# Side-chain edits to a helical minibinder against PilT

This site on PilT, a twitching motility protein from Clostridia, mixes nonpolar side chains with a histidine-bearing loop and a charged strand. A binder must cover the nonpolar surface while offering partners to the polar groups it takes away from water. All structures and effects of edits described here are computed predictions, not measurements.

Target sequence: MVKVIMGLKGSGKTKQMIDLINQAVSTENGYVVAIERGPKLIYDVHHNIRLVDANEFDLSSFDVLKGFIAGLYASNFDITHVFIDSLSKIVPVEPGPEVEVFLKWLETFSETNNIKFTVTISADQSQAREGVRRYF

Starting binder sequence: NIKKEAIDFLIKANAYIWVLIEKGDKKGLAATAEEVKKVADEVLDKVKGEPEDEDKEKIRKLRKRNVGLVKDALAQ

The two are predicted to dock like this:
Amino acid sequence: MVKVIMGLKGSGKTKQMIDLINQAVSTENGYVVAIERGPKLIYDVHHNIRLVDANEFDLSSFDVLKGFIAGLYASNFDITHVFIDSLSKIVPVEPGPEVEVFLKWLETFSETNNIKFTVTISADQSQAREGVRRYF
Amino acid sequence: NIKKEAIDFLIKANAYIWVLIEKGDKKGLAATAEEVKKVADEVLDKVKGEPEDEDKEKIRKLRKRNVGLVKDALAQ
């Protein structure tokens, strides 16, 4: 399952993301990972969540990010959920075809490996293309 | 600055604790928890006369997070 949370800065996406992360830790039988740019979530999420700072791995292209996600799963088959906080801060590409291709890749990976993805995107939800809107 | 250096150390320690968890390195986990406590407590003691600020609170939160994570991992 792939879920996208889209909204402009200040729309409450970060609080919603934190609440969903903490819920996943308490309800899922497996490891929960969150990927962000910068150490922001570490102060507000449960200590049993693994946090990945994109700055430490130079995660700045979709190809690198896909390879990282695949490698993360290959090293730990007990991961049940990966959260990606503020996709545009990790890979600085505006919502469009490249993002849609990435989300489709996540969907295929999710179905193949039985792993959930929740992604936040800082953009106007009303302007979302169908290739993104289908994951709302 | 001594508080910001402690914060940086404690954030990196959190990532390292996850590596130790994956390796099953219980001895490394215990040693890292002791180093986390030592670094956090020494810095908080050195700055105890300074006004409360965001950096003191971050150190306390990160100490608690790292110790809690190691404690849970060793209990498994």
């Amino acid at each position: 399952m792939v879920k996208v949370i889209m909204g402009l800065k200040g729309s409450g996406k970060t609080k919603q993301m934190i609440d969903l992360i903490n819920q996943a830790v308490s309800t899922e039988n497996g490891y929960v990972v969150a990927i962000e740019r910068g150490p922001k979530l570490i102060y507000d999420v449960h200590h049993n969540i693994r946090l990945v700072d994109a700055n430490e791995f130079d995660l700045s292209s979709f190809d690198v990010l896909k390879g990282f996600i695949a490698g993360l799963y290959a090293s730990n088959f007990d991961i049940t959920h990966v959260f990606i906080d503020s996709l545009s801060k990790i890979v600085p590409v505006e919502p469009g075809p490249e993002v849609e291709v990435f989300l489709k890749w996540l969907e295929t990976f999710s179905e193949t490996n039985n792993i959930k993805f929740t992604v936040t995107i800082s953009a106007d939800q009303s302007q979302a293309r169908e290739g993104v809107r289908r994951y709302f | 600055n001594i508080k910001k250096e402690a914060i940086d150390f404690l954030i990196k320690a959190n990532a390292y604790i996850w590596v130790l968890i994956e390796k099953g390195d219980k001895k490394g986990l215990a040693a890292t928890a002791e180093e986390v406590k030592k670094v956090a407590d020494e810095v908080l003691d050195k700055v105890k006369g300074e006004p409360e600020d965001e950096d003191k609170e971050k150190i306390r939160k990160l100490r608690k997070r790292n110790v809690g994570l190691v404690k849970d991992a060793l209990a498994q």

The 76-residue binder meets PilT with its first and third helices. Helix 1 reaches target Pro39, Ile42, Tyr31 and the stretch from Asn48 to Arg50, while helix 3 lies along helical Ile42 and Tyr43 and the loop from Val45 to Ile49. Each design is built on and compared with the template, the best sequence up to that point.

## Design 1: R65F

R65F is predicted to destabilize the complex severely. In the template, Arg65 of binder helix 3 hydrogen-bonds to the backbone of target Ile42, Val45, His46 and Ile49 and rests against Ile42 and His47. The variant has no reliable binding mode, probably because phenylalanine cannot donate any of these bonds.

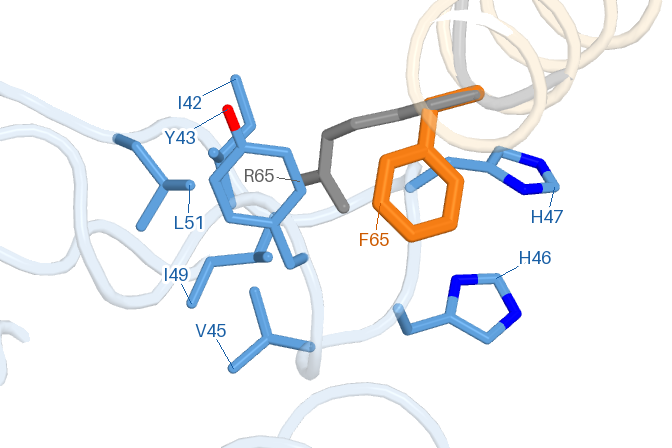
R65F laid onto the template's pose near target Ile42, Val45, His46, His47 and Ile49, with the old side chain gray, the new one orange and target residues blue. Only one of the repeated predictions is pictured each time, with dashes for its possible hydrogen bonds; some don't hold up in repeat predictions, and the text doesn't count them.

## Design 2: I11T and L62A

Together, I11T and L62A are predicted to destabilize the complex greatly. Binder Ile11 in helix 1 covers target Pro39, and Leu62 in helix 3 covers Ile42 and Tyr43. Both replacements remove nonpolar surface, and no dependable pose results. The loss cannot be assigned to either edit alone.

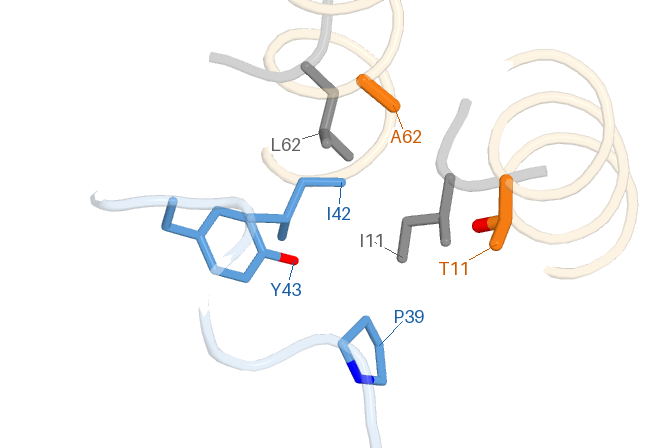
I11T and L62A beside target Pro39, Ile42 and Tyr43.

## Design 3: L69N

L69N is predicted to destabilize the complex. Leu69 of binder helix 3 lies against target His47. Asparagine keeps that contact and adds a hydrogen bond to the histidine's backbone, and binder Asp72 also comes to rest on His47. The new bond may not repay the cost of desolvating an amide and giving up leucine's nonpolar surface.

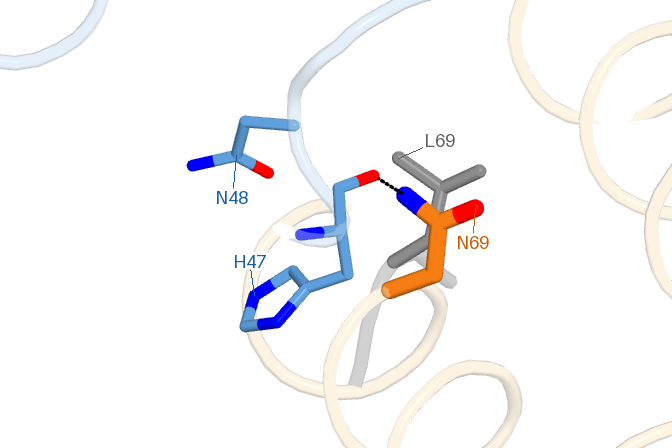
L69N beside target His47 and Asn48.

## Design 4: V47T

With V47T, the complex is predicted to be more stable. This binder position is in helix 2, where neither valine nor the similarly shaped but polar threonine makes lasting contact with PilT. The contacts therefore do not explain the gain. The edit enters the template.

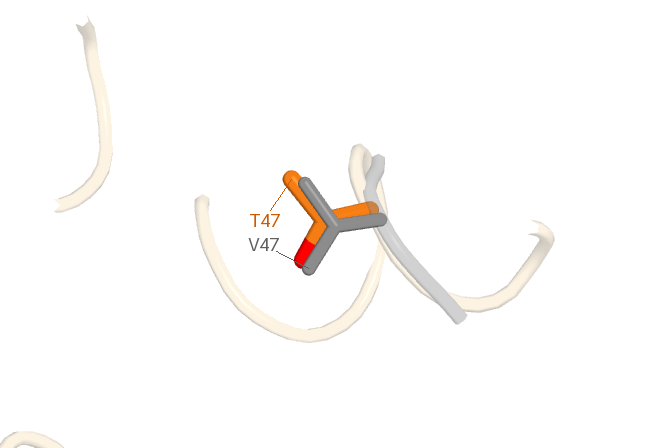
V47T, with no target residue close enough to be drawn.

## Design 5: G68A

G68A is predicted to stabilize the complex. Gly68 in binder helix 3 forms a backbone hydrogen bond with target His47, whereas alanine packs against that residue. The added methyl group may fill a small gap, and alanine also favors a helix more than glycine does. Ala68 is carried forward alongside Thr47.

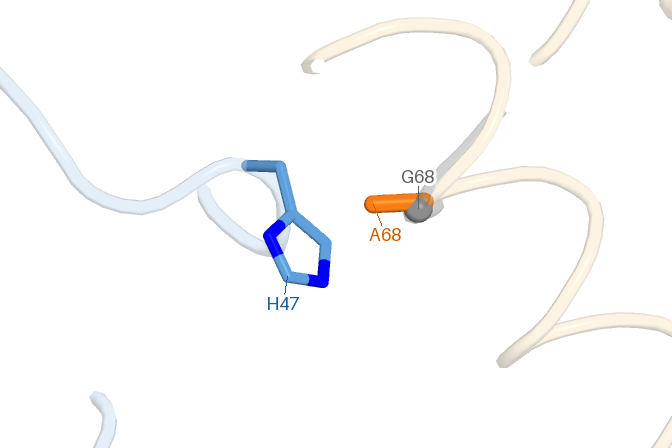
G68A beside target His47.

## Design 6: N14S

A large destabilization is predicted for N14S. Asn14 of binder helix 1 sits against target Ile42, which the shorter serine only grazes. Binder Lys61 also loses its contact with Tyr43, and binder Arg65 its bond to the Ile49 backbone. Shortening this side chain appears to loosen the neighboring interface as well.

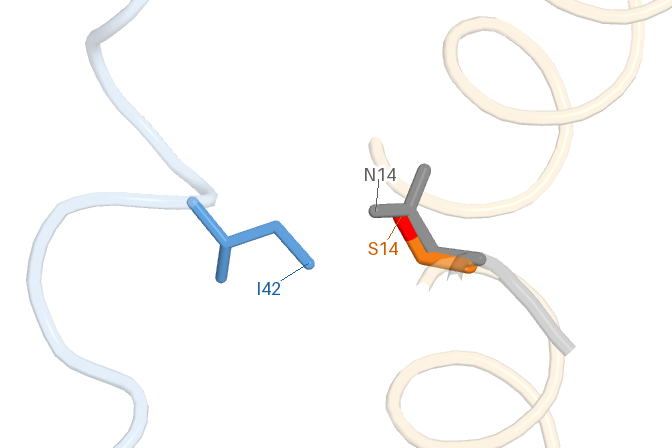
N14S beside target Ile42.

## Design 7: E22I

E22I is predicted to destabilize the complex strongly. Glu22 in binder helix 1 forms a salt bridge with Arg50 on a target strand. Isoleucine offers no charge to pair with that arginine, a likely reason why the variant cannot be placed on PilT with confidence.

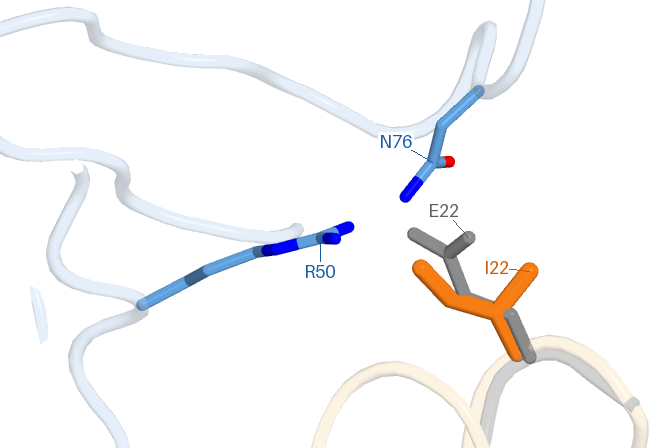
E22I laid onto the template's pose near target Arg50 and Asn76.

## Design 8: I11F

The complex is predicted to be much less stable with I11F. Binder Ile11 touches target Pro39, and phenylalanine extends to Ile42 and Asp53 as well. The wider reach brings no benefit, perhaps because the rigid ring fits poorly or shields the Asp53 carboxylate from water.

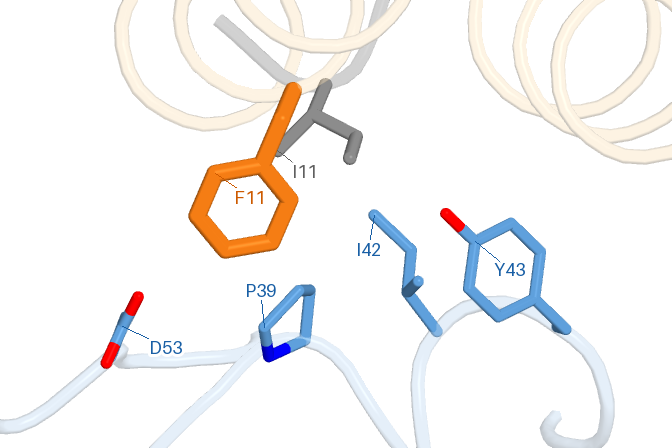
I11F among target Pro39, Ile42, Tyr43 and Asp53.

## Design 9: R65W

R65W is predicted to destabilize the complex markedly, leaving no credible pose. Tryptophan has a single side-chain NH on a bulky ring, while the guanidinium of binder Arg65 can donate in several directions. As with phenylalanine, the likely problem is the loss of the bonds to the target backbone between Ile42 and Ile49.

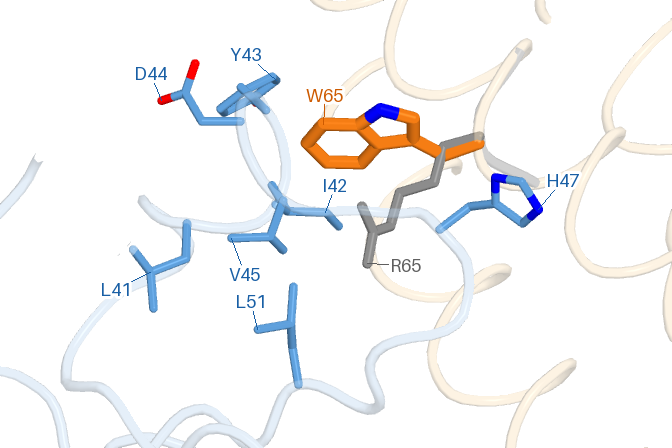
R65W laid onto the template's pose near target Ile42, Tyr43, Val45 and His47.

## Design 10: D72L

D72L is predicted to lower the stability of the complex. Asp72, late in binder helix 3, hydrogen-bonds to target His47 and Asn48. Leucine merely leans on Asn48. This part of the loop seems better served by a polar partner than by nonpolar cover.

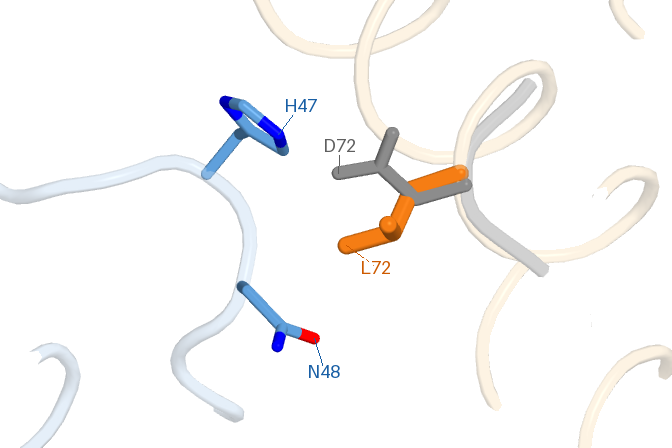
D72L beside target His47 and Asn48.

## Design 11: L29M

L29M is predicted to destabilize the complex. Neither leucine nor methionine at this position in binder helix 2 touches PilT consistently. In the variant, however, binder Ile11 gains contact with target Ile42 while binder Asn14 loses it. Altered packing within the binder may shift helix 1, though the link is indirect.

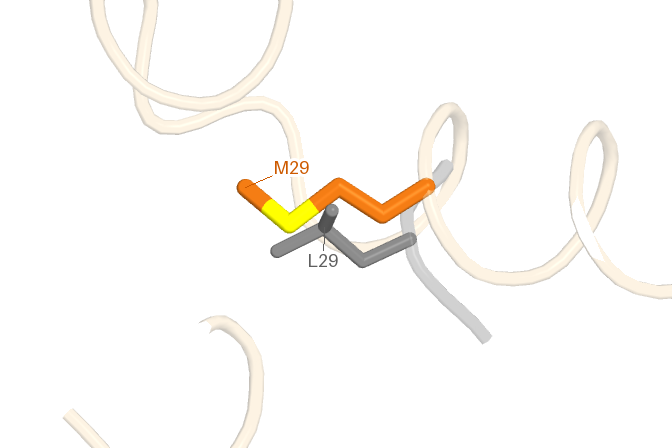
L29M, with no target residue within drawing range.

## Design 12: K61E

For K61E, the predicted destabilization is severe. Lys61 in binder helix 3 lies against target Tyr43, and with glutamate no trustworthy pose is found. The edit shortens the side chain and reverses its charge, so repulsion from nearby target Asp44 is one possible cause.

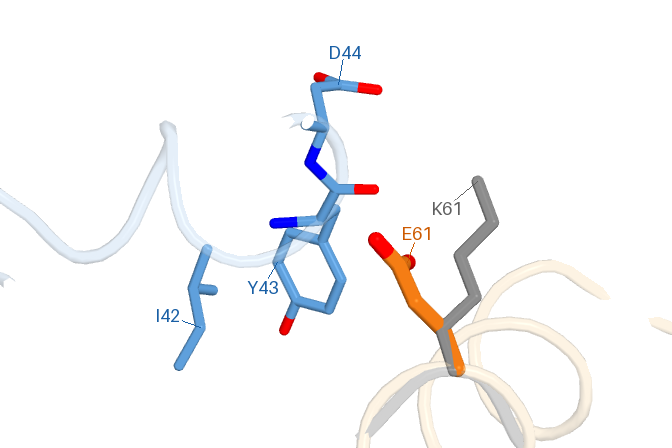
K61E laid onto the template's pose near target Ile42, Tyr43 and Asp44.

## Design 13: E22Y

E22Y is predicted to destabilize the complex substantially. Tyrosine can form hydrogen bonds, but it cannot reproduce the salt bridge from binder Glu22 to target Arg50, and the binding mode again becomes uncertain. Taken with E22I, this suggests that the negative charge is what the position needs.

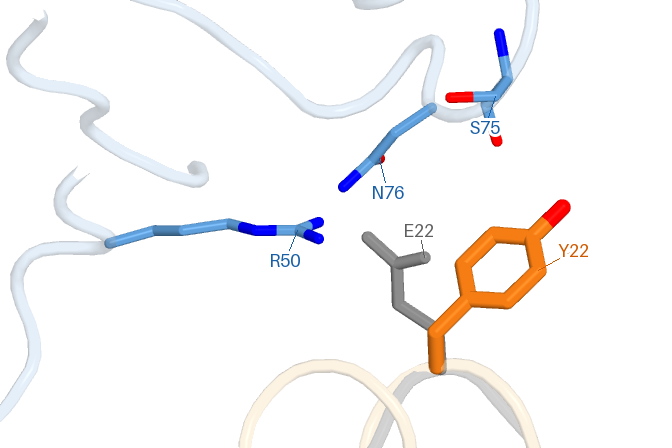
E22Y laid onto the template's pose near target Arg50, Ser75 and Asn76.

## Design 14: L69Y

L69Y is predicted to make the complex far less stable. Tyrosine retains the contact of binder Leu69 with target His47, but Trp18 in binder helix 1 loses its packing against target Tyr31, Asn48 and Ile49. The larger ring may crowd the tryptophan out of place. With L69N, this points to a preference for a medium-sized aliphatic residue.

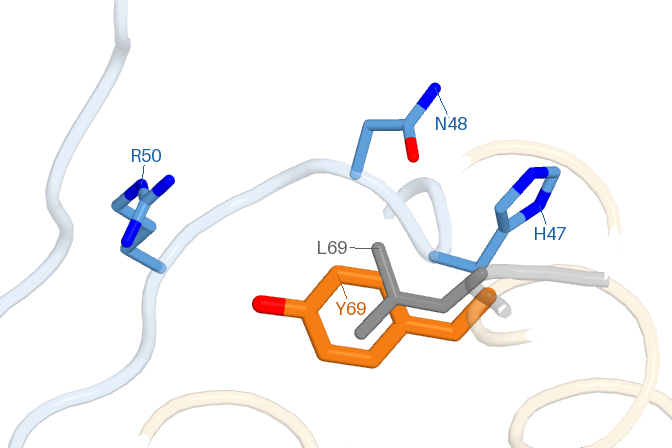
L69Y beside target His47, Asn48 and Arg50.

## Design 15: K58I

K58I is predicted to destabilize the complex. Isoleucine, like the lysine it replaces in binder helix 3, contacts target Tyr43, but binder Lys61 no longer does. A long, flexible, charged side chain may suit the surroundings of this tyrosine better than a short, branched one.

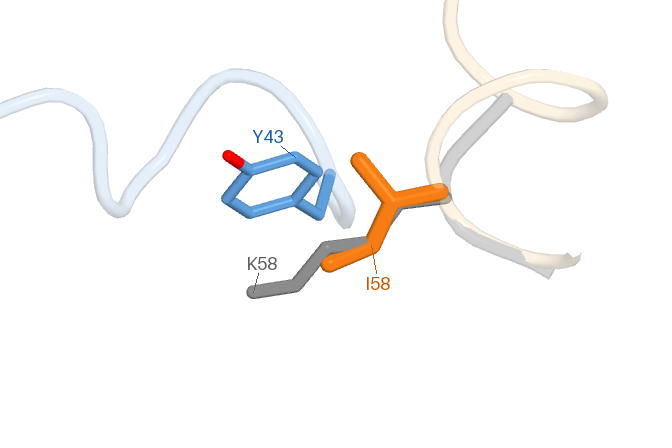
K58I beside target Tyr43.

## Design 16: N14D and E22D

The pair N14D and E22D is predicted to stabilize the complex. In binder helix 1, Asp14 rests on target Ile42 as the similarly sized asparagine does, and Asp22 maintains the salt bridge to target Arg50 with a shorter side chain. Binder Lys61 loses contact with Tyr43, so that contact appears dispensable. The contacts show no clear source of the gain, and neither edit is tested alone. Both join the template.

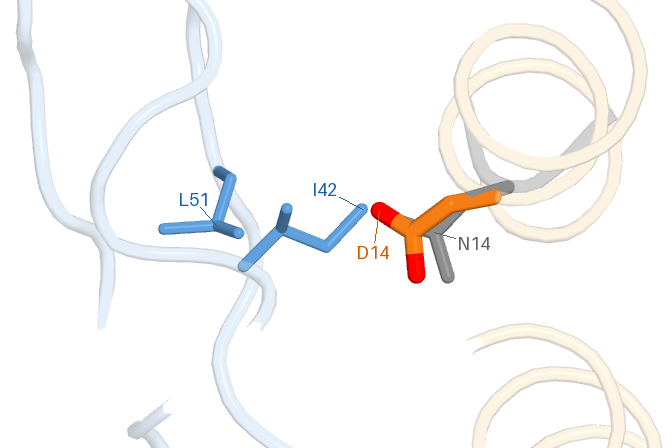
N14D beside target Ile42 and Leu51.

## Design 17: A68N

A68N is predicted to leave the stability of the complex essentially unchanged. Asparagine lies against target His47 just as binder Ala68 does, so the position seems to have room for a modestly larger, polar group without profiting from it. The template keeps alanine.

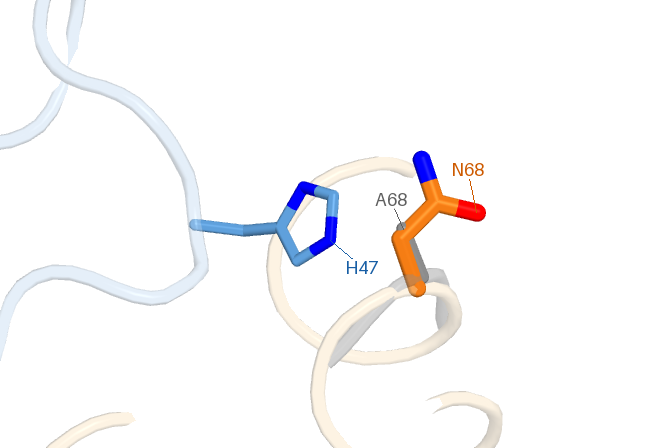
A68N beside target His47.

## Design 18: L62F

A less stable complex is predicted for L62F. Phenylalanine covers target Ile42 and Tyr43 as binder Leu62 does, and binder Lys61 gains a hydrogen bond to the Tyr43 backbone. Binder Arg65, however, loses its bonds to the backbone of Ile42 and Ile49. The extra bulk probably displaces the arginine, one helical turn away.

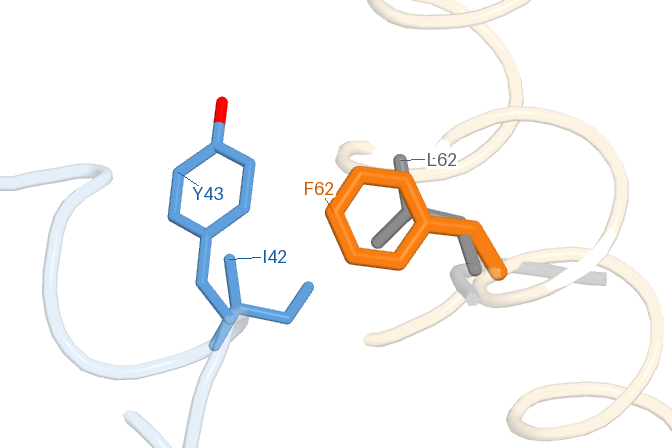
L62F beside target Ile42 and Tyr43.

## Design 19: R65F

On the current template, R65F is again predicted to destabilize the complex severely. Binder Arg65 still bonds to the backbone of target Ile42, Val45, His46 and Ile49, and no reliable pose emerges once phenylalanine replaces it. The edits accumulated elsewhere do not appear to compensate.

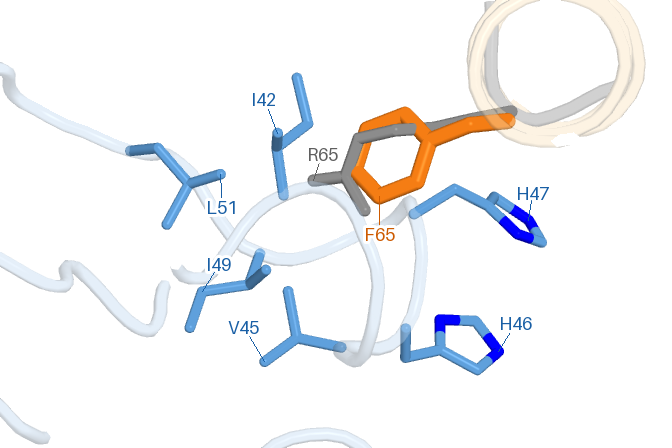
R65F near target Ile42, Val45, His46, His47, Ile49 and Leu51.

## The resulting binder

The best sequence overall is design 16, which carries N14D, E22D, V47T and G68A. It is predicted to form a far more stable complex than the starting binder, and its interface is modelled with confidence.

Final binder sequence: NIKKEAIDFLIKADAYIWVLIDKGDKKGLAATAEEVKKVADEVLDKTKGEPEDEDKEKIRKLRKRNVALVKDALAQ

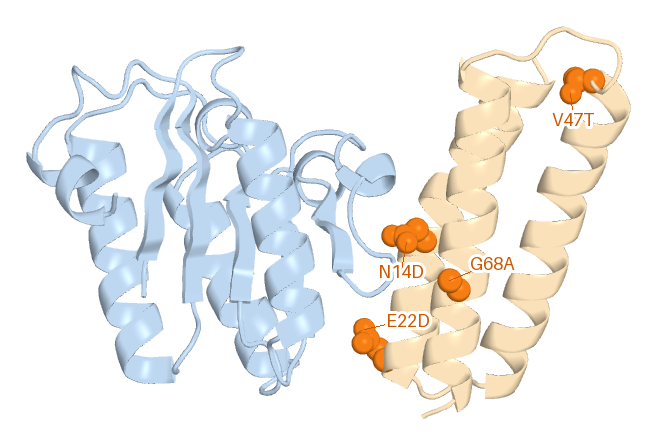
The whole final complex, with PilT pale blue, the binder pale orange and side chains that differ from the start shown as orange spheres.

## What the predictions favor at this site

The predictions favor a binder with three polar anchors. Arginine at position 65 bonds to the target backbone at Ile42, Val45, His46 and Ile49. A carboxylate at 22, aspartate in the best design, pairs with target Arg50. Aspartate at 72 bonds to target His47 and Asn48.

Around these anchors, they favor closely fitted packing: binder Ile11 on target Pro39 and Ile42, Leu62 on Ile42 and Tyr43, and Leu69 on His47. Binder Trp18, which is never edited, spans target Tyr31 and Asn48 to Arg50. Binder position 14 suits aspartate or asparagine against Ile42, and position 68 suits alanine or asparagine over glycine against His47. Lysines at 58 and 61 are preferred to the replacements tried near target Tyr43. Away from the interface, binder Thr47 and Leu29 are favored for reasons the contacts leave open.

The changes to avoid are nonpolar or aromatic replacements of the anchors, aromatic rings at binder positions 11, 62 and 69, serine at 14, asparagine at 69, glutamate at 61, and shrinking 11 and 62 together. An added contact or hydrogen bond is not enough in these models, particularly when it comes at the expense of binder Arg65's hold on the target backbone.